Q: The target is a VOC domain-containing protein, with this sequence: MKTNIQYTFHHFGIPLQDGAQEGVFSASAGMYTTDNPGKFRVQWHRFTDDSPLHPLLKTVPHVAFKVDDLQQAIEGEEVILGPYEPVDDYFVAVINDAGVPIELIQTGLSDEELWARARSGQGSLYRDAQA

The starting minibinder is: GKKKKKKVISKAFLEELISVVEEFVEEAEKKGNDKLVEGLKILRRHLAVIAKAEGLDKEELKEIFSALEEIYEKKGLKELLSVARLLKELVEEQ

Backbone model:
Amino acid sequence: MKTNIQYTFHHFGIPLQDGAQEGVFSASAGMYTTDNPGKFRVQWHRFTDDSPLHPLLKTVPHVAFKVDDLQQAIEGEEVILGPYEPVDDYFVAVINDAGVPIELIQTGLSDEELWARARSGQGSLYRDAQA
Amino acid sequence: GKKKKKKVISKAFLEELISVVEEFVEEAEKKGNDKLVEGLKILRRHLAVIAKAEGLDKEELKEIFSALEEIYEKKGLKELLSVARLLKELVEEQ
Repeated sequence: MKTNIQYTFHHFGIPLQDGAQEGVFSASAGMYTTDNPGKFRVQWHRFTDDSPLHPLLKTVPHVAFKVDDLQQAIEGEEVILGPYEPVDDYFVAVINDAGVPIELIQTGLSDEELWARARSGQGSLYRDAQA
Repeated sequence: GKKKKKKVISKAFLEELISVVEEFVEEAEKKGNDKLVEGLKILRRHLAVIAKAEGLDKEELKEIFSALEEIYEKKGLKELLSVARLLKELVEEQ
């Protein structure tokens, strides 16, 4: 992580090794996600056996931040996922920061717009919410 | 409906929480409890990452510790659970 970049907290993501496969499914990530109700930002993830995600994302909680410039934020970092655009106008990458996965998000969307698009399946990550 | 006021956690307070965890790391190292040392160092590292957040509020930090309590309890990690509960109590006192 950089000392001269502003990081705005977005969510804390927790990998689960057991339990029901419930929540929004991402086929490309091999992952089910449920959220806290309300404004609190904790996400719970469960993974299919064939999930292609980096092992850190499946075993270590990650911290997600919004950043103004994703390319600047990942410059010189160990990128373990992305950059990619899971929902239109929502760019994401994950870095390994000394054993902690950090999700970095660049978006012009409000949280309300993001959730509206996720519910409608507009974006690769959220389009896989079928059975 | 009633609007809740945001209570922003200072970076100085987050550094205090990190120092509390560091004391537990040192104590666990003296006792040779390698599993606890590993778990406490992971917790310390997550706190260091969270401390970089701009405008983190009290409720967000409490939710993070509540989530860690659930993980530690589910895995039977009693010492880490106790530390997470202490950190949450310290946040609540803010």

A: All structures and binding outcomes here are computed predictions, untested by experiment.

Q: What does R45I/E54D do to the starting binder?

A: This mutant is expected to be a much weaker binder, so the starting design remains the baseline. On helix 2, I45 still meets target V100 but lacks arginine's charge and reach. In the following loop, D54 keeps the backbone hydrogen bond to target Y7 and loses contact with Q6. Either change could be responsible.

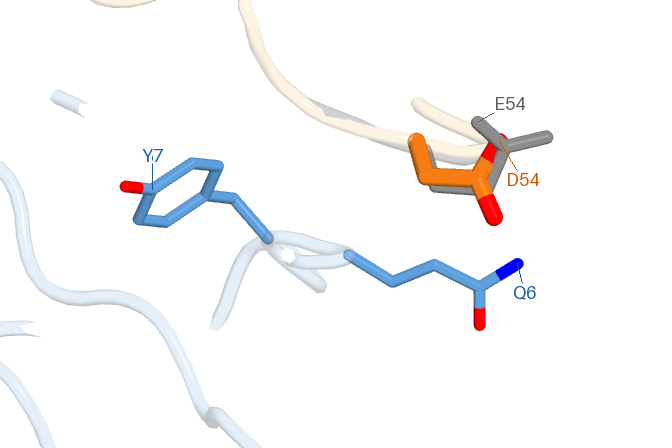
E54D is shown beside target Q6 and Y7, with the old side chain gray, the new one orange and target residues blue. These views use one predicted model apiece and draw its polar contacts as dashes; the description keeps to bonds found in a majority of the models.

Q: What about V25I/I71A?

A: Predicted binding is about the same, and neither change is kept. Position 25, on helix 1, has no lasting contact with the target. On helix 3, I71 rests against target I14, whereas alanine only grazes I14 and W44, apparently at little cost.

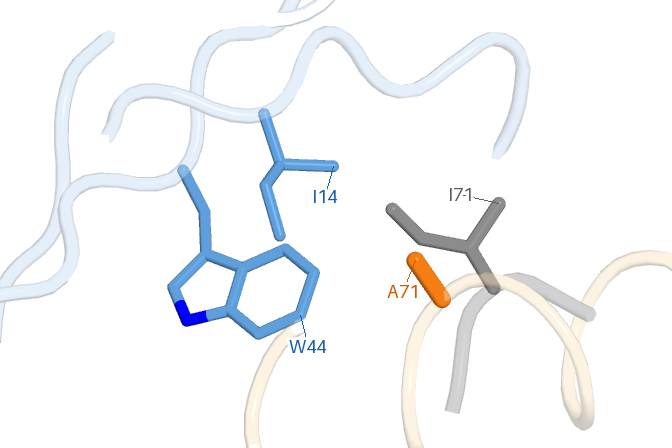
I71A is shown with target I14 and W44.

Q: How does I50L/E60D fare?

A: It is expected to be a much stronger binder and becomes the baseline. Leucine at 50, on helix 2, keeps the contact with target V63 and also reaches F9. On helix 3, D60 lies against target F9 as glutamate does, and binder E54 gains a backbone hydrogen bond to the same residue. The pair may seat the intervening loop better along the target strand, though neither change can be credited alone.

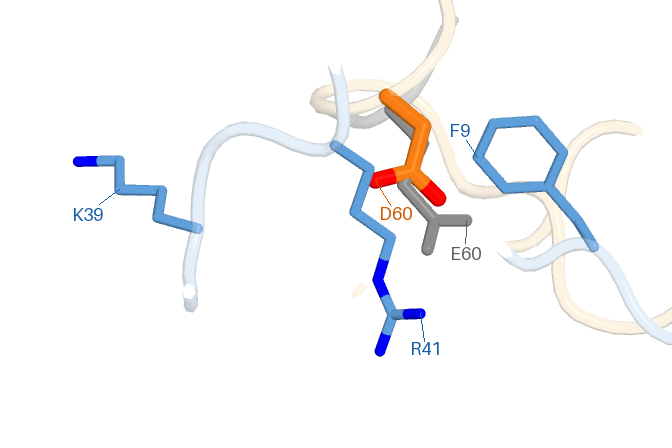
E60D is shown near target F9, K39 and R41.

Q: And G39E/V49I/E63D/I71F on top of that?

A: The prediction is a stronger binder, and all four changes enter the baseline. On helix 2, I49 keeps valine's contacts with target M1, V63, F65, V100 and I102 and adds D97. Where E63 only brushes target V42, D63 forms a hydrogen bond to N36 and a salt bridge with K39. F71 extends beyond target I14 to P15 and P61, while binder position 39 stays off the interface. Binder R45 also trades a hydrogen bond to the backbone of target A98 for a salt bridge with D97. Fuller hydrophobic packing and charge pairing could both contribute.

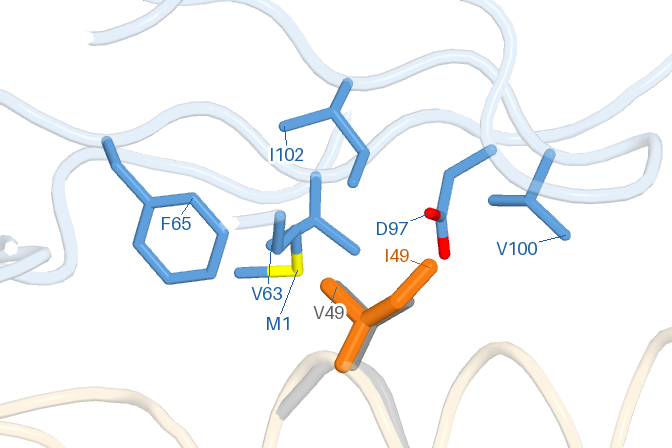
V49I is shown among target M1, V63, F65, D97, V100 and I102.

Q: What happens with K52R/A67V/F71L/K75V?

A: That is expected to be a weaker binder, so it is set aside. R52 keeps target M1, adds Y7 and hydrogen-bonds to the backbone of K2 and I5. V67 touches target V42 and W44 as well as I14. However, L71 gives up target P15 and P61, and V75 loses a faint contact with T59. The lost ring or crowding at 67 may outweigh the gains.

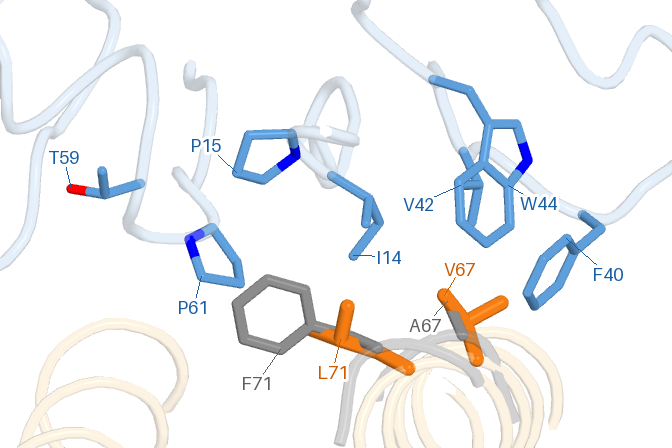
F71L and A67V are shown with target I14, P15, F40, V42, W44, T59 and P61.

Q: How about R45E/E54M/L56H/E59A?

A: A much weaker binder is expected, and the baseline stands. The mutant cannot be placed reliably on the target, so only the old contacts offer clues. R45E puts a negative charge where arginine pairs with target D97, which could cause repulsion, and L56H puts a more polar group where leucine covers target F9.

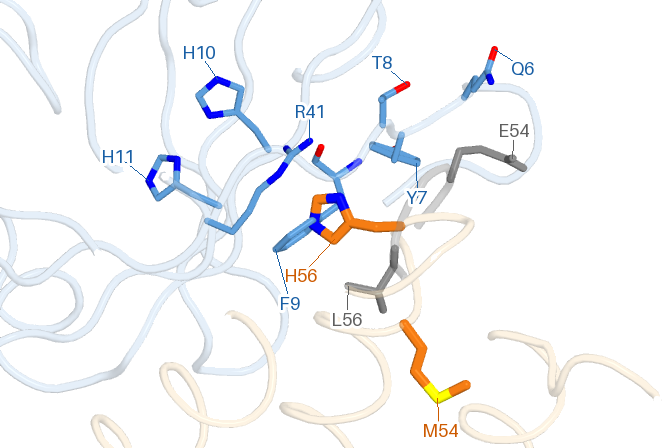
E54M and L56H are laid onto the baseline's pose, near target Q6, Y7, T8, F9, H10, H11 and R41.

Q: What comes of I64M/A67L?

A: It is expected to be a weaker binder and is dropped. On helix 3, M64 keeps target F12 but loses F9. L67 reaches past target I14 to V42 and W44, and binder D63 picks up target F40. Added contact need not mean a better fit: a bulky residue at 67 may shift a helix that sits close to the target.

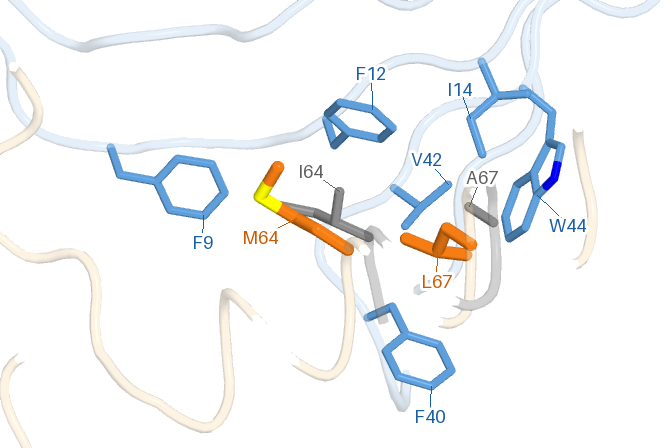
A67L and I64M are shown with target F9, F12, I14, F40, V42 and W44.

Q: And E54I/D63A?

A: Expected binding is essentially unchanged, and the baseline stays. I54 preserves the contact with target Q6 and the hydrogen bonds to Y7 and F9, which run between backbones and need no glutamate. A63 gives up the bonds to target N36 and K39, suggesting that they are dispensable.

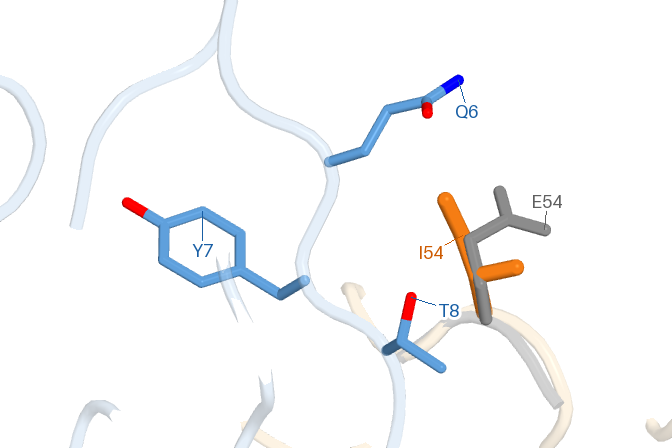
E54I is shown beside target Q6, Y7 and T8.

Q: Where does K52N/I64L/A67V/F71S land?

A: This mutant is expected to be a much weaker binder and is discarded. N52 hardly reaches target M1, L64 loses F9, and S71 leaves the patch formed by target I14, P15 and P61. V67 still meets target I14. Although binder D63 gains target F40, binder H46 and L68 both lose target F12, and I49 loses target V63. The hydrophobic interface seems to loosen broadly.

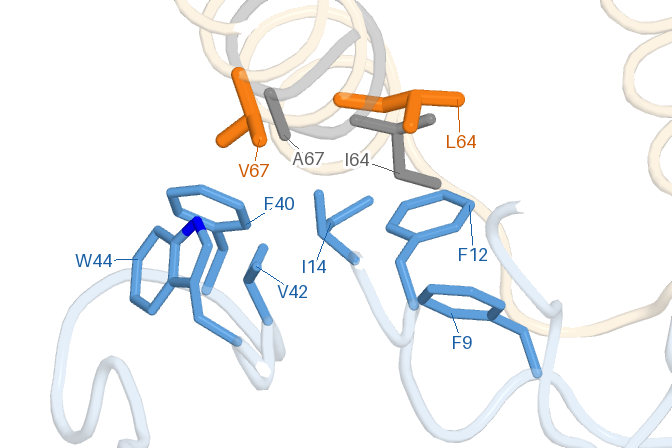
A67V and I64L are shown with target F9, F12, I14, F40, V42 and W44.

Q: What does I64L/K74P give?

A: A comparable binder is predicted, so nothing is carried forward. L64 again holds target F12 without F9, and P74 loses lysine's slight touch on target L16. Proline often disturbs helices, but no net cost shows here. This suggests that I64L alone does not explain the previous mutant's drop.

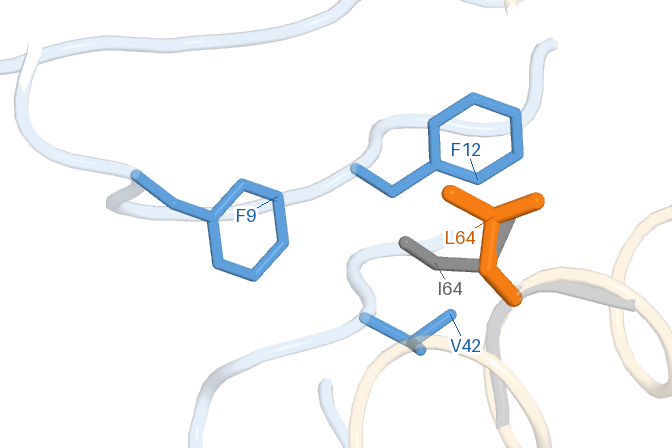
I64L is shown with target F9, F12 and V42.

Q: How does H46I/K58A/D63A/L90R compare?

A: It is expected to bind about as well as the baseline, which is retained. On helix 2, I46 sits against target F12, P61 and V100 as histidine does, without the hydrogen bond to the P61 backbone. A63 again loses its bonds to target N36 and K39, and binder positions 58 and 90 make no stable target contact. Packing may matter more than hydrogen bonding at 46.

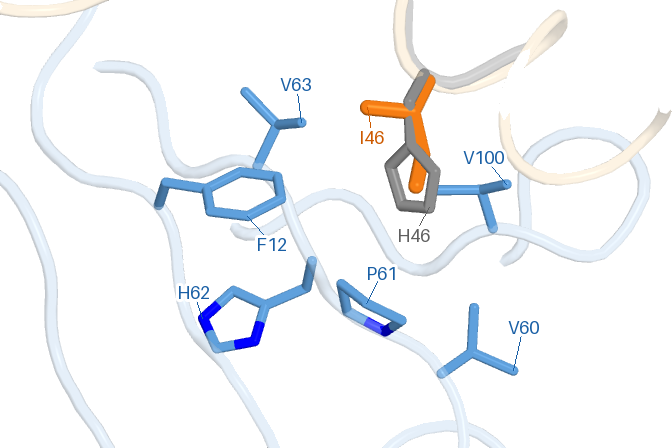
H46I is shown among target F12, V60, P61, H62, V63 and V100.

Q: What about L68V/E70F?

A: Predicted strength stays level, and the changes are not kept. The smaller V68 still reaches target F12. F70 lies against target L16 and W44, where glutamate only skims W44, but the extra hydrophobic contact brings no evident gain in this pairing.

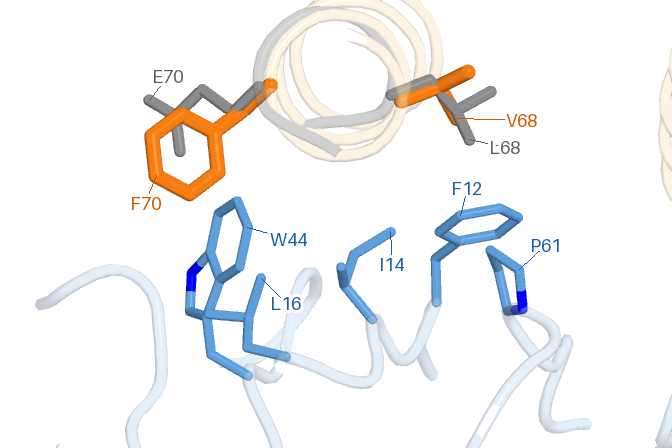
L68V and E70F are shown with target F12, I14, L16, W44 and P61.

Q: And E54S/A67S?

A: This is expected to be an equivalent binder, leaving the baseline in place. S54 keeps the backbone pairing and adds hydrogen bonds to target Q6, T8 and the backbone of Y7. Such bonds may gain little because they replace bonds to water. S67 meets target I14 as alanine does, and seems small enough to fit.

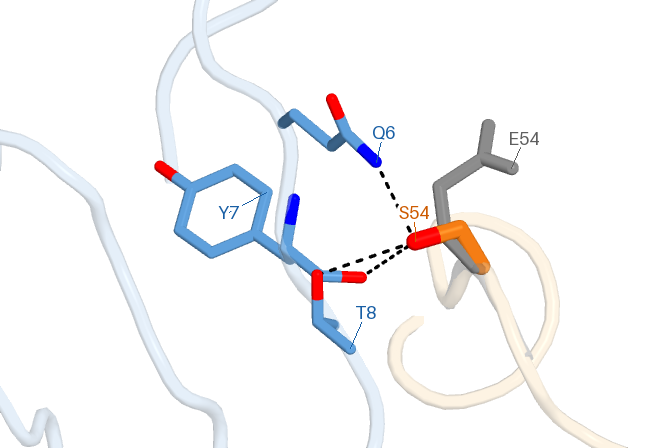
E54S is shown beside target Q6, Y7 and T8.

Q: What is the result for L50Q/E54Q?

A: No real difference in binding is predicted, and the baseline holds. Q50 exchanges target F9 and V63 for F65, while Q54 hydrogen-bonds to target Q6 and keeps the backbone pairing. Binder I49 loses target V63, but binder H46 gains target H62 and V63, and A53 gains target Y7. That rearrangement may compensate for the missing leucine.

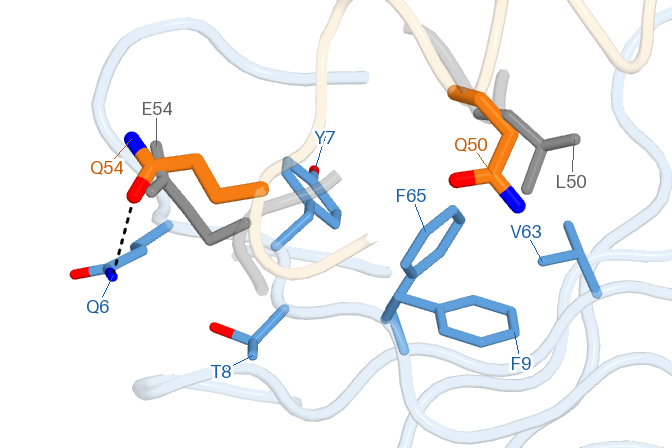
E54Q and L50Q are shown with target Q6, Y7, T8, F9, V63 and F65.

Q: How does E54Y/F71E/K74R/K75Q turn out?

A: It is expected to be a similar binder and is not adopted. Y54 adds target T8 to the existing loop contacts. E71 retains target I14 but loses P15 and P61. R74 only grazes target L16, like lysine, and Q75 loses a marginal contact with T59. Either the ring at 71 is not essential, or the tyrosine and a new contact between binder I42 and target V100 offset its loss.

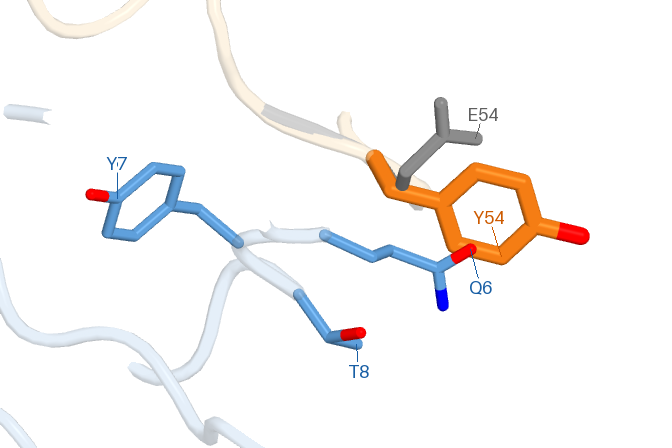
E54Y is shown beside target Q6, Y7 and T8.

Q: What happens with I42M/H46F/A67K/E79D?

A: The expectation is a much weaker binder, so the baseline is unchanged. M42 settles against target G99 instead of skimming V60 and V100. F46 keeps target P61 and V100 and gains V60, but loses F12 and the hydrogen bond to P61. K67 brings a long, charged side chain against hydrophobic target I14, V42 and W44, while binder position 79 is off the interface. Poor fit at 46 or 67 is a plausible cause.

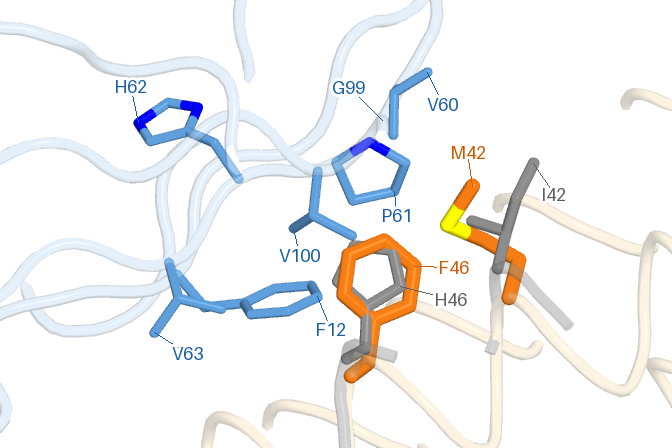
H46F and I42M are shown among target F12, V60, P61, H62, V63, G99 and V100.

Q: And with H46K/L50I/D63R/E70R?

A: This one is expected to be a much weaker binder and is rejected. No dependable bound structure emerges. Judging from the baseline, K46 would bring charge among target F12, P61 and V100, and R63 would face the like charge of target K39. L50I also undoes part of an earlier winning pair.

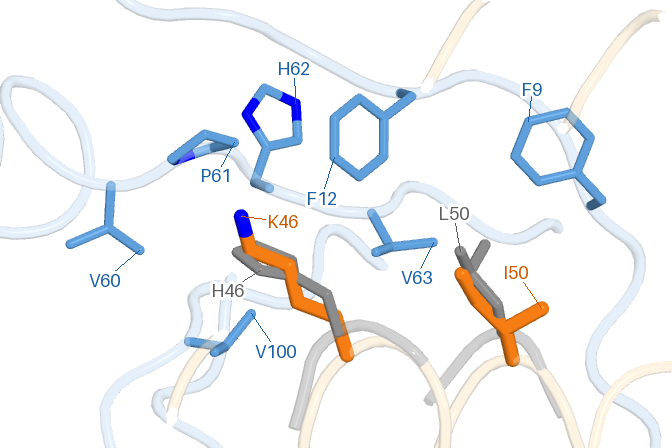
H46K and L50I are laid onto the baseline's pose, near target F9, F12, V60, P61, H62, V63 and V100.

Q: What does R45K/E54R/A67V/L68R do?

A: It too is expected to be a much weaker binder, and the baseline remains. Its position on the target is uncertain, so any explanation is tentative. R68 puts a charge where leucine meets target F12, V67 adds bulk beside target I14, and K45 may not reproduce arginine's fit against target D97, A98 and V100.

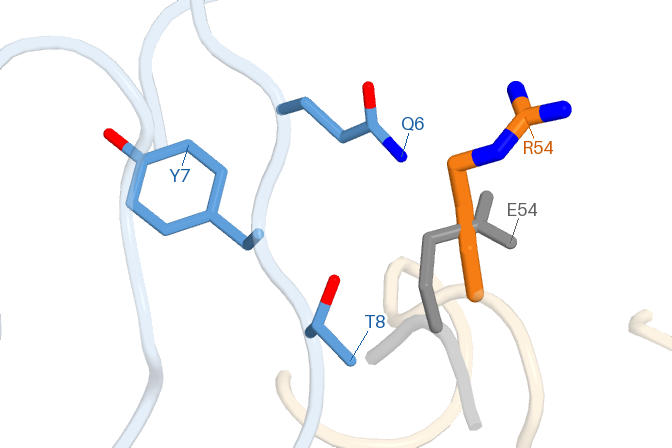
E54R is shown with target Q6, Y7 and T8.

Q: How about H46I/F65L?

A: Binding is predicted to be much the same, and neither change is kept. I46 again preserves the contacts with target F12, P61 and V100 without histidine's hydrogen bond. The binder's own position 65 has no persistent target contact with either side chain.

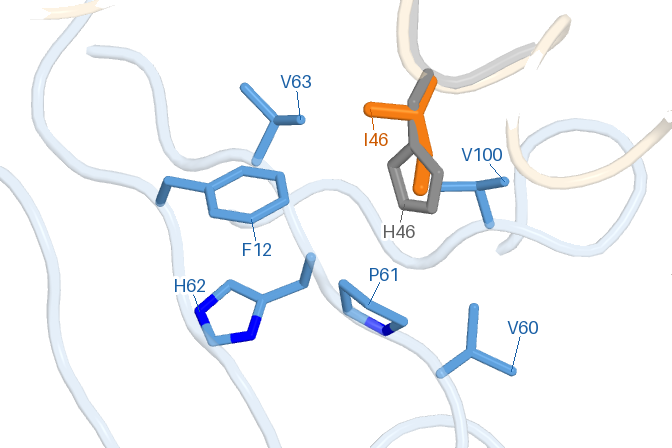
H46I is shown with target F12, V60, P61, H62, V63 and V100.

Q: Which design is best overall?

A: The baseline carrying G39E/V49I/I50L/E60D/E63D/I71F. It is expected to be a much stronger binder than the start, and its interface is predicted with confidence. Its sequence is: GKKKKKKVISKAFLEELISVVEEFVEEAEKKGNDKLVEELKILRRHLAILAKAEGLDKEDLKDIFSALEEFYEKKGLKELLSVARLLKELVEEQ

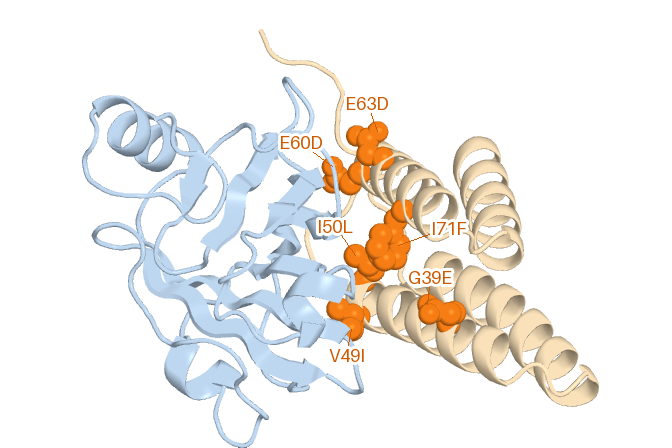
The whole final complex is shown with the target pale blue, the binder pale orange and side chains that differ from the start as orange spheres.

Q: What does this target want from a binder?

A: The predictions favor a closely fitting, largely hydrophobic face on helices 2 and 3. Binder I49 sits among target V63, F65, V100 and I102. Binder L50, L56, D60 and I64 gather around target F9, binder H46, I64 and L68 cover target F12, and F71 spans target I14, P15 and P61. Leucine at 50 with aspartate at 60 gives the largest predicted gain, although glutamine at 50, like glutamate at 71, is tolerated alongside other changes. Histidine or isoleucine suits 46, isoleucine or leucine suits 64, and leucine or valine suits 68.

Among polar contacts, the predictions favor backbone pairing between binder position 54 and target Y7 and F9, which accommodates many side chains. They also favor arginine at 45, near target D97, whereas the bonds made by binder D63 appear optional.

Position 67 is best left small, as alanine or serine. Every mutant with something larger there is predicted to be weaker, as is every mutant replacing R45. The predictions also argue against positive charge at 63, lysine or phenylalanine at 46, and arginine at 68. Each of these cautions is inferred from mutants with several changes.